Mutating a nanobody against a Streptomyces SnoaL-like enzyme

The starting design is a nanobody (VHH) that the model cannot place reliably on its target, a predicted SnoaL-like aldol condensation-catalyzing enzyme from Streptomyces. Every complex described here is modeled, and every binding outcome is a prediction rather than a measurement.

Target sequence: MSSHQVHFVSEYLETVWNQGQTDLADKYLAADLIQHNPNLPDGREPLVEFIKGFRKQLPDARFEIKRAASSGELVFVHTHFRATATDRGSVVVEIFRLEGGLIVEHWDVRDEIPETTVSGHDVV

Starting nanobody: QVQLVESGGGLVQPGGSLRLSCAASGFLPWNTVMAWFRQAPGKEREGVSWLYSFLRVRTYVDSVKDRFTISRHNANNTVYLQMNMLKPEDTAIYYCAAFDFTKGDLTEEDAEYWGQGTQVTVSS

Predicted structure:
């Protein structure tokens, strides 16, 4: 596992998403980013516009990284997303492909976090 | 060219339930936030719940948390508000609204589209 790749993606999530430093987006994202989220178009530019709206509408929102791993060009990040400080939140698995030191492709899987689980353990 | 049509309002006793529907016709962009607002007599229209489908995030004003659930039926482009444990203070005209996620603050004045409203009356 490449700790550099995991660190790079973690820095991206913290800097651009959590802190809203979208002016730094070109440090992390390829201009022609390939997007597999069903609700987002390809490209860095539309993603940056989305993140700006995200920070404006949800100023307390945060991704908390729970687990991460890399395999080849791919980085997998298991996160707990909260829209507000008191939100139970969502579980999100982010998948990034890195090429040339940049994120060039993105997938994700999301689900709501239930109030309780059968095991009593959190889903995150 | 988008039209939003609410239905499902009515008279209900305290503790009862209602399910409001908002049928959307026309094209809604990928970055649309669907929301429910309400206006009680003599009060300003206030937000109740927001659905960020593209993030799988739902938010609620504190007074309805754990009683109301916003959801979407993908097949018929309809947004719902399931209202349980209704209280007299929930009496209001309920409005469906659509917002561009990247613009404004998702407050009353920022909505791109409004429905005509449906009356909910909670009275013994």
């Amino acid at each position: 596992m490449s700790s550099h790749q995991v660190h790079f993606v973690s820095e991206y999530l913290e800097t651009v998403w959590n802190q809203g430093q979208t002016d730094l987006a070109d440090k992390y994202l390829a201009a022609d980013l390939i997007q597999h989220n069903p609700n987002l178009p390809d490209g860095r530019e539309p993603l940056v516009e989305f993140i700006k709206g995200f920070r404006k509408q949800l100023p307390d929102a945060r991704f908390e990284i729970k687990r991460a791993a890399s395999s080849g060009e791919l980085v997998f990040v298991h996160t707990h997303f909260r829209a507000t400080a008191t939100d139970r939140g969502s579980v999100v698995v982010e998948i990034f492909r890195l090429e040339g030191g940049l994120i060039v492709e993105h997938w994700d899987v999301r689900d709501e976090i239930p109030e309780t689980t059968v095991s009593g353990h959190d889903v995150v | 060219q988008v039209q939003l049509v609410e239905s499902g309002g009515g008279l209900v006793q305290p503790g009862g339930s209602l399910r409001l529907s908002c049928a959307a016709s026309g094209f809604l962009p990928w970055n649309t936030v669907m929301a429910w607002f309400r206006q009680a007599p003599g009060k300003e229209r206030e937000g109740v719940s927001w659905l960020y489908s593209f993030l799988r995030v739902r938010t609620y004003v504190d007074s309805v948390k754990d009683r109301f659930t916003i959801s979407r039926h993908n097949a018929n482009n309809t947004v719902y508000l399931q209202m349980n444990m209704l209280k007299p203070e929930d009496t209001a005209i309920y409005y469906c609204a659509a917002f561009d996620f990247t613009k404004g603050d998702l407050t009353e004045e920022d909505a791109e589209y409004w429905g005509q409203g449906t009356q909910v009356t909670v009275s013994s």

Residues are numbered sequentially along each chain, not by an antibody scheme. Each trial mutates the binder and is compared with the parent, the best design so far.

Problem 1. How does the starting design respond to Y52H, R56Q and F101R together?

Solution. By the model, it becomes less likely to bind, and the mutations are dropped. Neither design has a dependable pose, so contacts cannot explain the decline, and the two CDR2 changes cannot be separated from the one in CDR3.

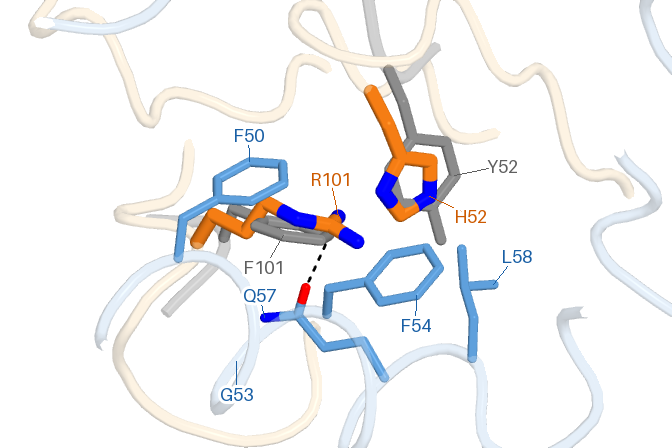
F101R and Y52H, with old side chains in gray, new ones in orange, and target Phe50, Gly53, Phe54, Gln57 and Leu58 in blue. Only one of the repeated predictions is pictured each time, with dashes for its possible hydrogen bonds; the text goes by what most predictions agree on, which may be fewer bonds.

Problem 2. What does P29S do in CDR1?

Solution. The predicted chance of binding is about the same, so Pro29 stays. Serine generally allows a backbone more freedom than proline, but the binder's placement remains uncertain with either.

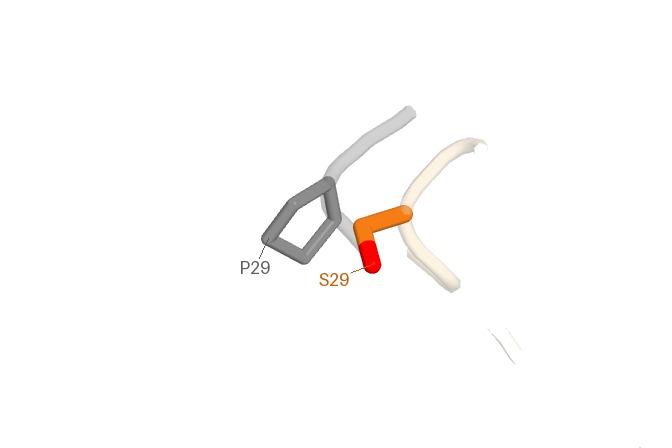
P29S, with no target residue near enough to draw.

Problem 3. What follows from V57I in CDR2?

Solution. The variant is about as likely to bind as the parent, by the model, and is set aside. With or without the extra methyl group, there is no trustworthy interface to interpret.

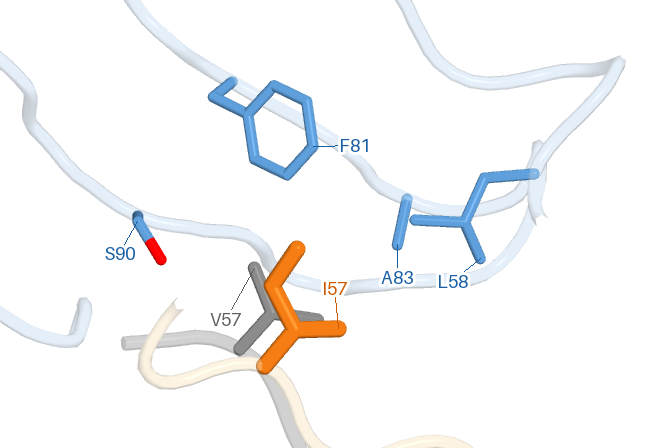
V57I with target Leu58, Phe81, Ala83 and Ser90.

Problem 4. How does Y52F, also in CDR2, fare?

Solution. The model finds it more likely to bind, and it becomes the parent. The binder now takes a well-defined pose, with its Phe52 against Leu58 in a target loop. Only a hydroxyl is removed, which suggests that a polar group suits this hydrophobic spot poorly.

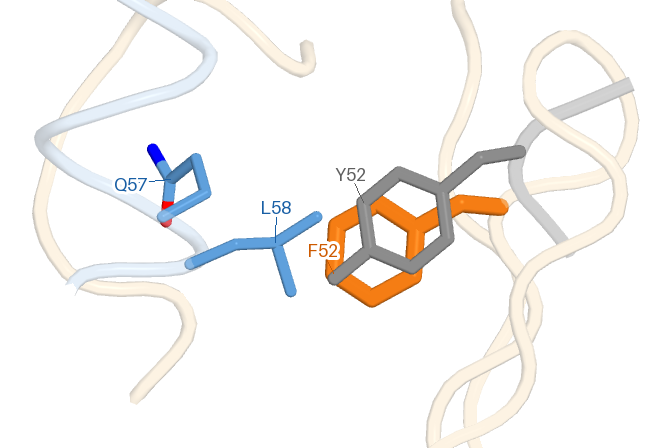
Y52F beside target Gln57 and Leu58.

Problem 5. What happens when W30G in CDR1 is combined with T102L and G104Y in CDR3?

Solution. Binding is predicted to be more likely, and all three are carried forward. Binder Trp30 rests on target Asn39, which Gly30 only grazes. Binder Leu102 reaches target Phe50, whereas Thr102 has no consistent partner, and position 104 keeps its backbone hydrogen bond to target Gln57. Elsewhere, binder Leu55 leaves target Phe50 and gains a backbone hydrogen bond to Ser90, while binder Arg56 meets target Asp111. The new hydrophobic contact may help, but this trial isolates no single mutation.

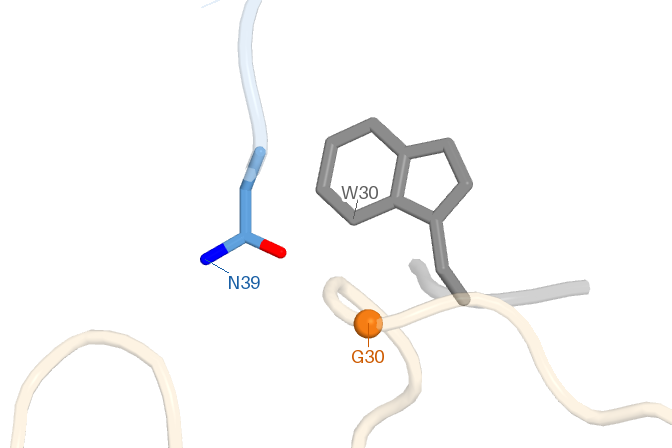
W30G beside target Asn39.

Problem 6. What is the effect of F54E, R58V and F101L together?

Solution. This variant is far less likely to bind, by the model, and is discarded. In the parent, binder Phe54 lies against target Phe50, and binder Arg58 forms a salt bridge with target Glu112. Binder Phe101 covers the target's helical Phe50, Gly53, Phe54 and Gln57, with a backbone hydrogen bond to Gln57. The variant has no reliable pose. Losing two aromatic rings and a charge pair is a plausible cause, though each mutation's share is unknown.

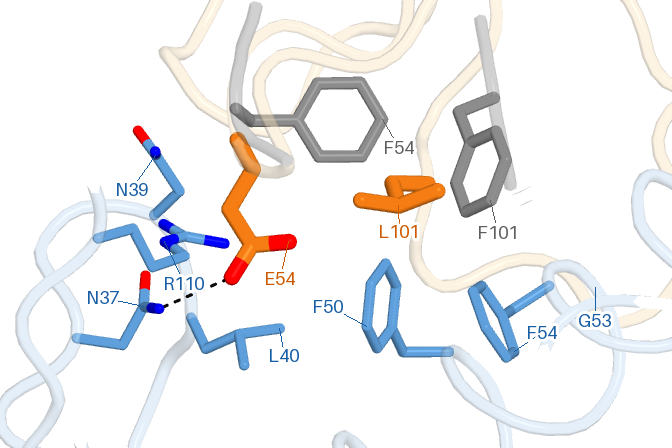
F54E and F101L with target residues including Asn39, Phe50, Gly53, Phe54 and Arg110.

Problem 7. How does L55S in CDR2 compare with the parent?

Solution. The predicted likelihood of binding falls sharply, so Leu55 stays. The leucine nestles against target Phe54 and Phe81 and makes a backbone hydrogen bond to Ser90. With serine, the binder can no longer be placed with confidence, probably because a small polar side chain cannot fill this aromatic patch.

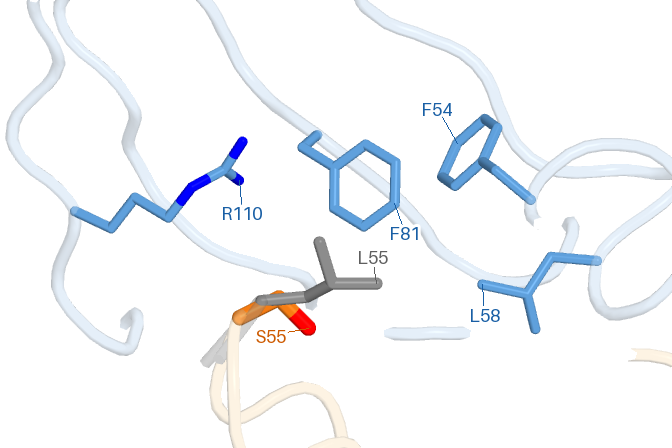
L55S, laid onto the parent's pose, with target Phe54, Leu58, Phe81 and Arg110.

Problem 8. What does V57I do on the current parent?

Solution. The model sees little change in the chance of binding, and the parent stands. Valine and isoleucine both contact target Phe81, Ala83 and Gly89, so the added methyl group finds no new partner.

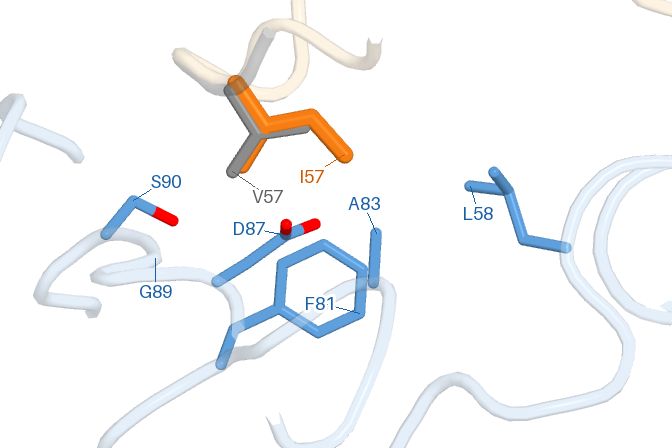
V57I among target residues including Phe81, Ala83 and Gly89.

Problem 9. What comes of L55F?

Solution. Binding is about equally likely in the model, and Leu55 is retained. Binder Phe55 keeps leucine's contacts and adds target Trp17, Phe50 and Leu58, while binder Phe54 gains target Asn37, Leu40 and Arg110. The site evidently has room for a ring, but the contacts do not explain why the broader packing brings no gain.

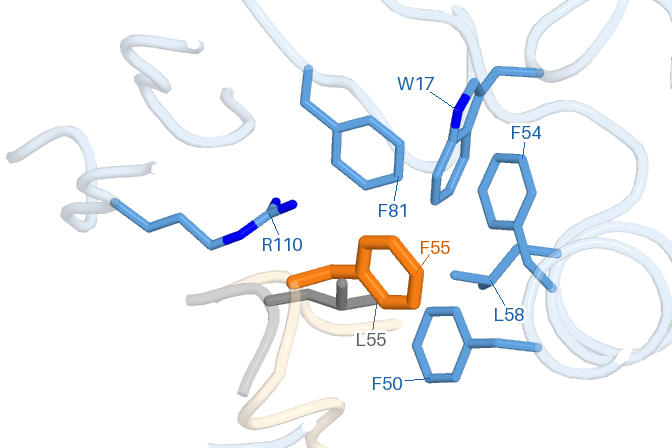
L55F with target Trp17, Phe50, Phe54, Leu58, Phe81 and Arg110.

Problem 10. How does R58T in CDR2 affect the design?

Solution. It is less likely to bind, by the model, so Arg58 is kept. The arginine pairs with Glu112 on a target strand, whereas the short, neutral threonine makes no lasting contact. This single mutation suggests that the salt bridge contributes.

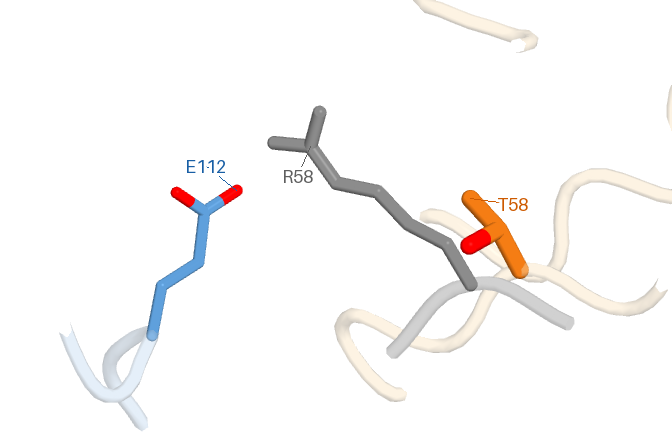
R58T beside target Glu112.

Problem 11. What happens with L55I?

Solution. The model rates binding as less likely, and the parent is unchanged. Binder Ile55 still touches target Phe54 but loses Phe81 and the backbone hydrogen bond to Ser90. Since leucine and phenylalanine both serve here, hydrophobicity alone seems insufficient, and isoleucine's branch next to the backbone may spoil the fit.

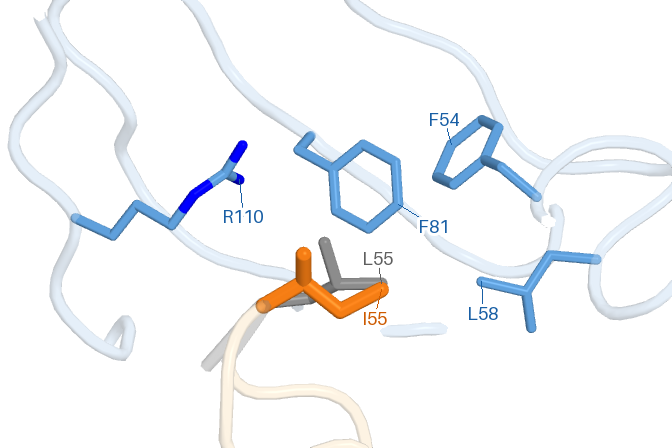
L55I with target Phe54, Leu58, Phe81 and Arg110.

Problem 12. What does Y104G, which restores the starting residue, do?

Solution. It makes the design more likely to bind, by the model, and is adopted. Binder Tyr104 makes a backbone hydrogen bond to target Gln57, while Gly104 bonds to both Lys56 and Gln57. Glycine's flexibility may let CDR3 settle against the helix. The gain in trial 5 therefore seems to come from W30G, T102L or both.

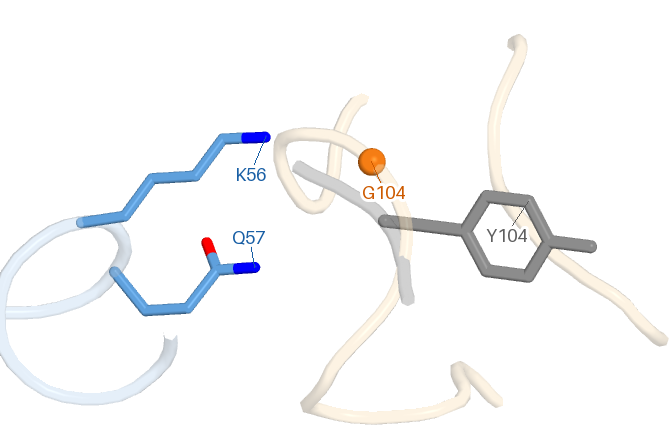
Y104G beside target Lys56 and Gln57.

Problem 13. How does V57A fare?

Solution. The predicted chance of binding rises, and Ala57 joins the parent. Where valine presses on target Phe81, Ala83 and Gly89, alanine only brushes the first two. Binder Leu55 shifts from target Phe81 to Phe50, and binder Leu102 loses its contact with Phe50. A smaller side chain may let CDR2 seat itself in a way that valine and isoleucine do not.

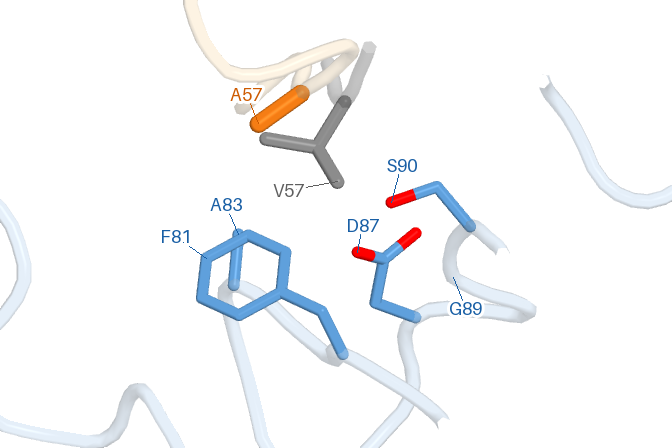
V57A with target Phe81, Ala83, Asp87, Gly89 and Ser90.

Problem 14. What is the result of R56L in CDR2?

Solution. By the model, this variant is more likely to bind, and it becomes the parent. Binder Arg56 leans on target Arg110, whereas Leu56 lies across the target's strand residues Ser90, Arg110, Asp111 and Glu112. Binder Phe52 also picks up target Gln57. Leucine probably relieves repulsion between two positive charges while fitting against the nonpolar parts of these polar residues.

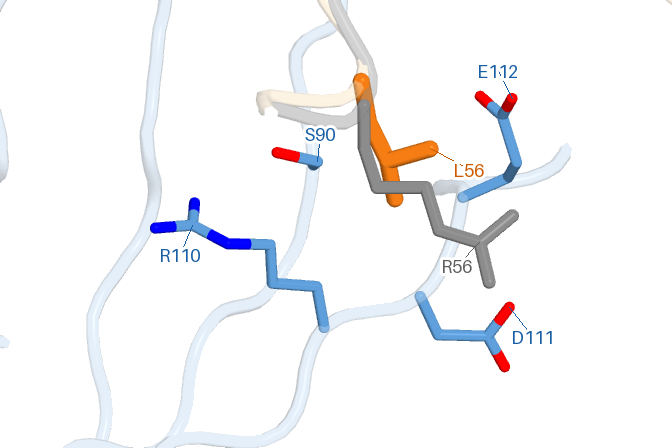
R56L with target Ser90, Arg110, Asp111 and Glu112.

Problem 15. What do N31T, F101W and G104Y do together?

Solution. Binding becomes much less likely in the model, and none is kept. Binder position 31 skims target Asn39 either way. Binder Trp101 covers the same helical patch as Phe101 but loses the backbone hydrogen bond to target Gln57, and Tyr104 loses the one to target Lys56. Binder Leu55 trades target Phe50 for Phe81 and a backbone hydrogen bond to Ser90, and binder Ala57 settles onto Phe81. Weakened CDR3 hydrogen bonding may explain the drop, in line with trial 12, but the blame cannot be divided.

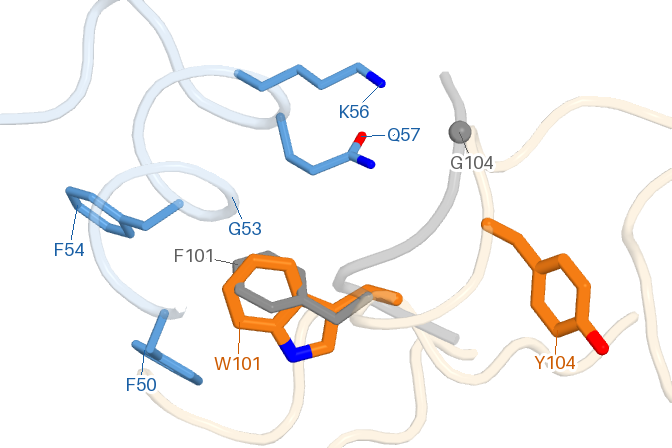
F101W and G104Y with target Phe50, Gly53, Phe54, Lys56 and Gln57.

The best design overall comes from trial 14 and carries W30G, Y52F, R56L, V57A and T102L. The model places it confidently and finds it far more likely to bind than the starting design.

Final nanobody: QVQLVESGGGLVQPGGSLRLSCAASGFLPGNTVMAWFRQAPGKEREGVSWLFSFLLARTYVDSVKDRFTISRHNANNTVYLQMNMLKPEDTAIYYCAAFDFLKGDLTEEDAEYWGQGTQVTVSS

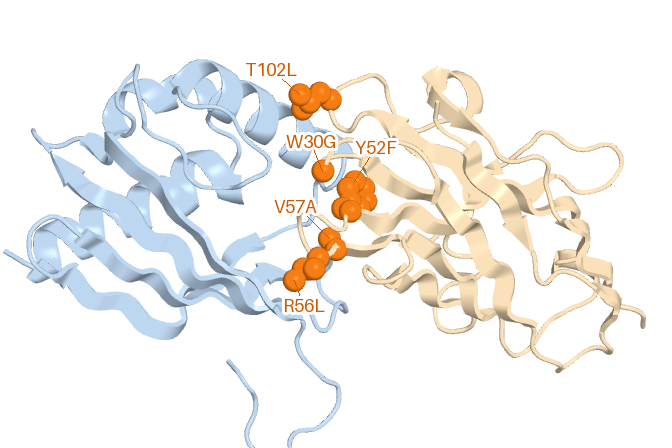
The whole final complex, with the target in pale blue, the binder in pale orange, and side chains that differ from the start as orange spheres.

Against this target, the predictions favor hydrophobic side chains on the helical patch around its Phe50, Gly53 and Phe54, supplied by binder Phe54, Leu55 and Phe101. Binder position 55 accepts leucine or phenylalanine, and position 52 prefers phenylalanine to tyrosine beside target Gln57 and Leu58. Toward the target's strands, the favored binder residues are leucine at 56, a small alanine at 57, and arginine at 58 to pair with target Glu112. In CDR3, glycine at 104 allows backbone hydrogen bonds to target Lys56 and Gln57. Binder Asp105 forms a salt bridge with that lysine and Leu106 rests on that glutamine, though neither is tested by mutation.

The predictions disfavor serine or isoleucine at binder position 55, arginine at 56, threonine at 58 and tyrosine at 104. Replacing binder Phe54 or Phe101 also looks risky, although that evidence comes only from combined mutations.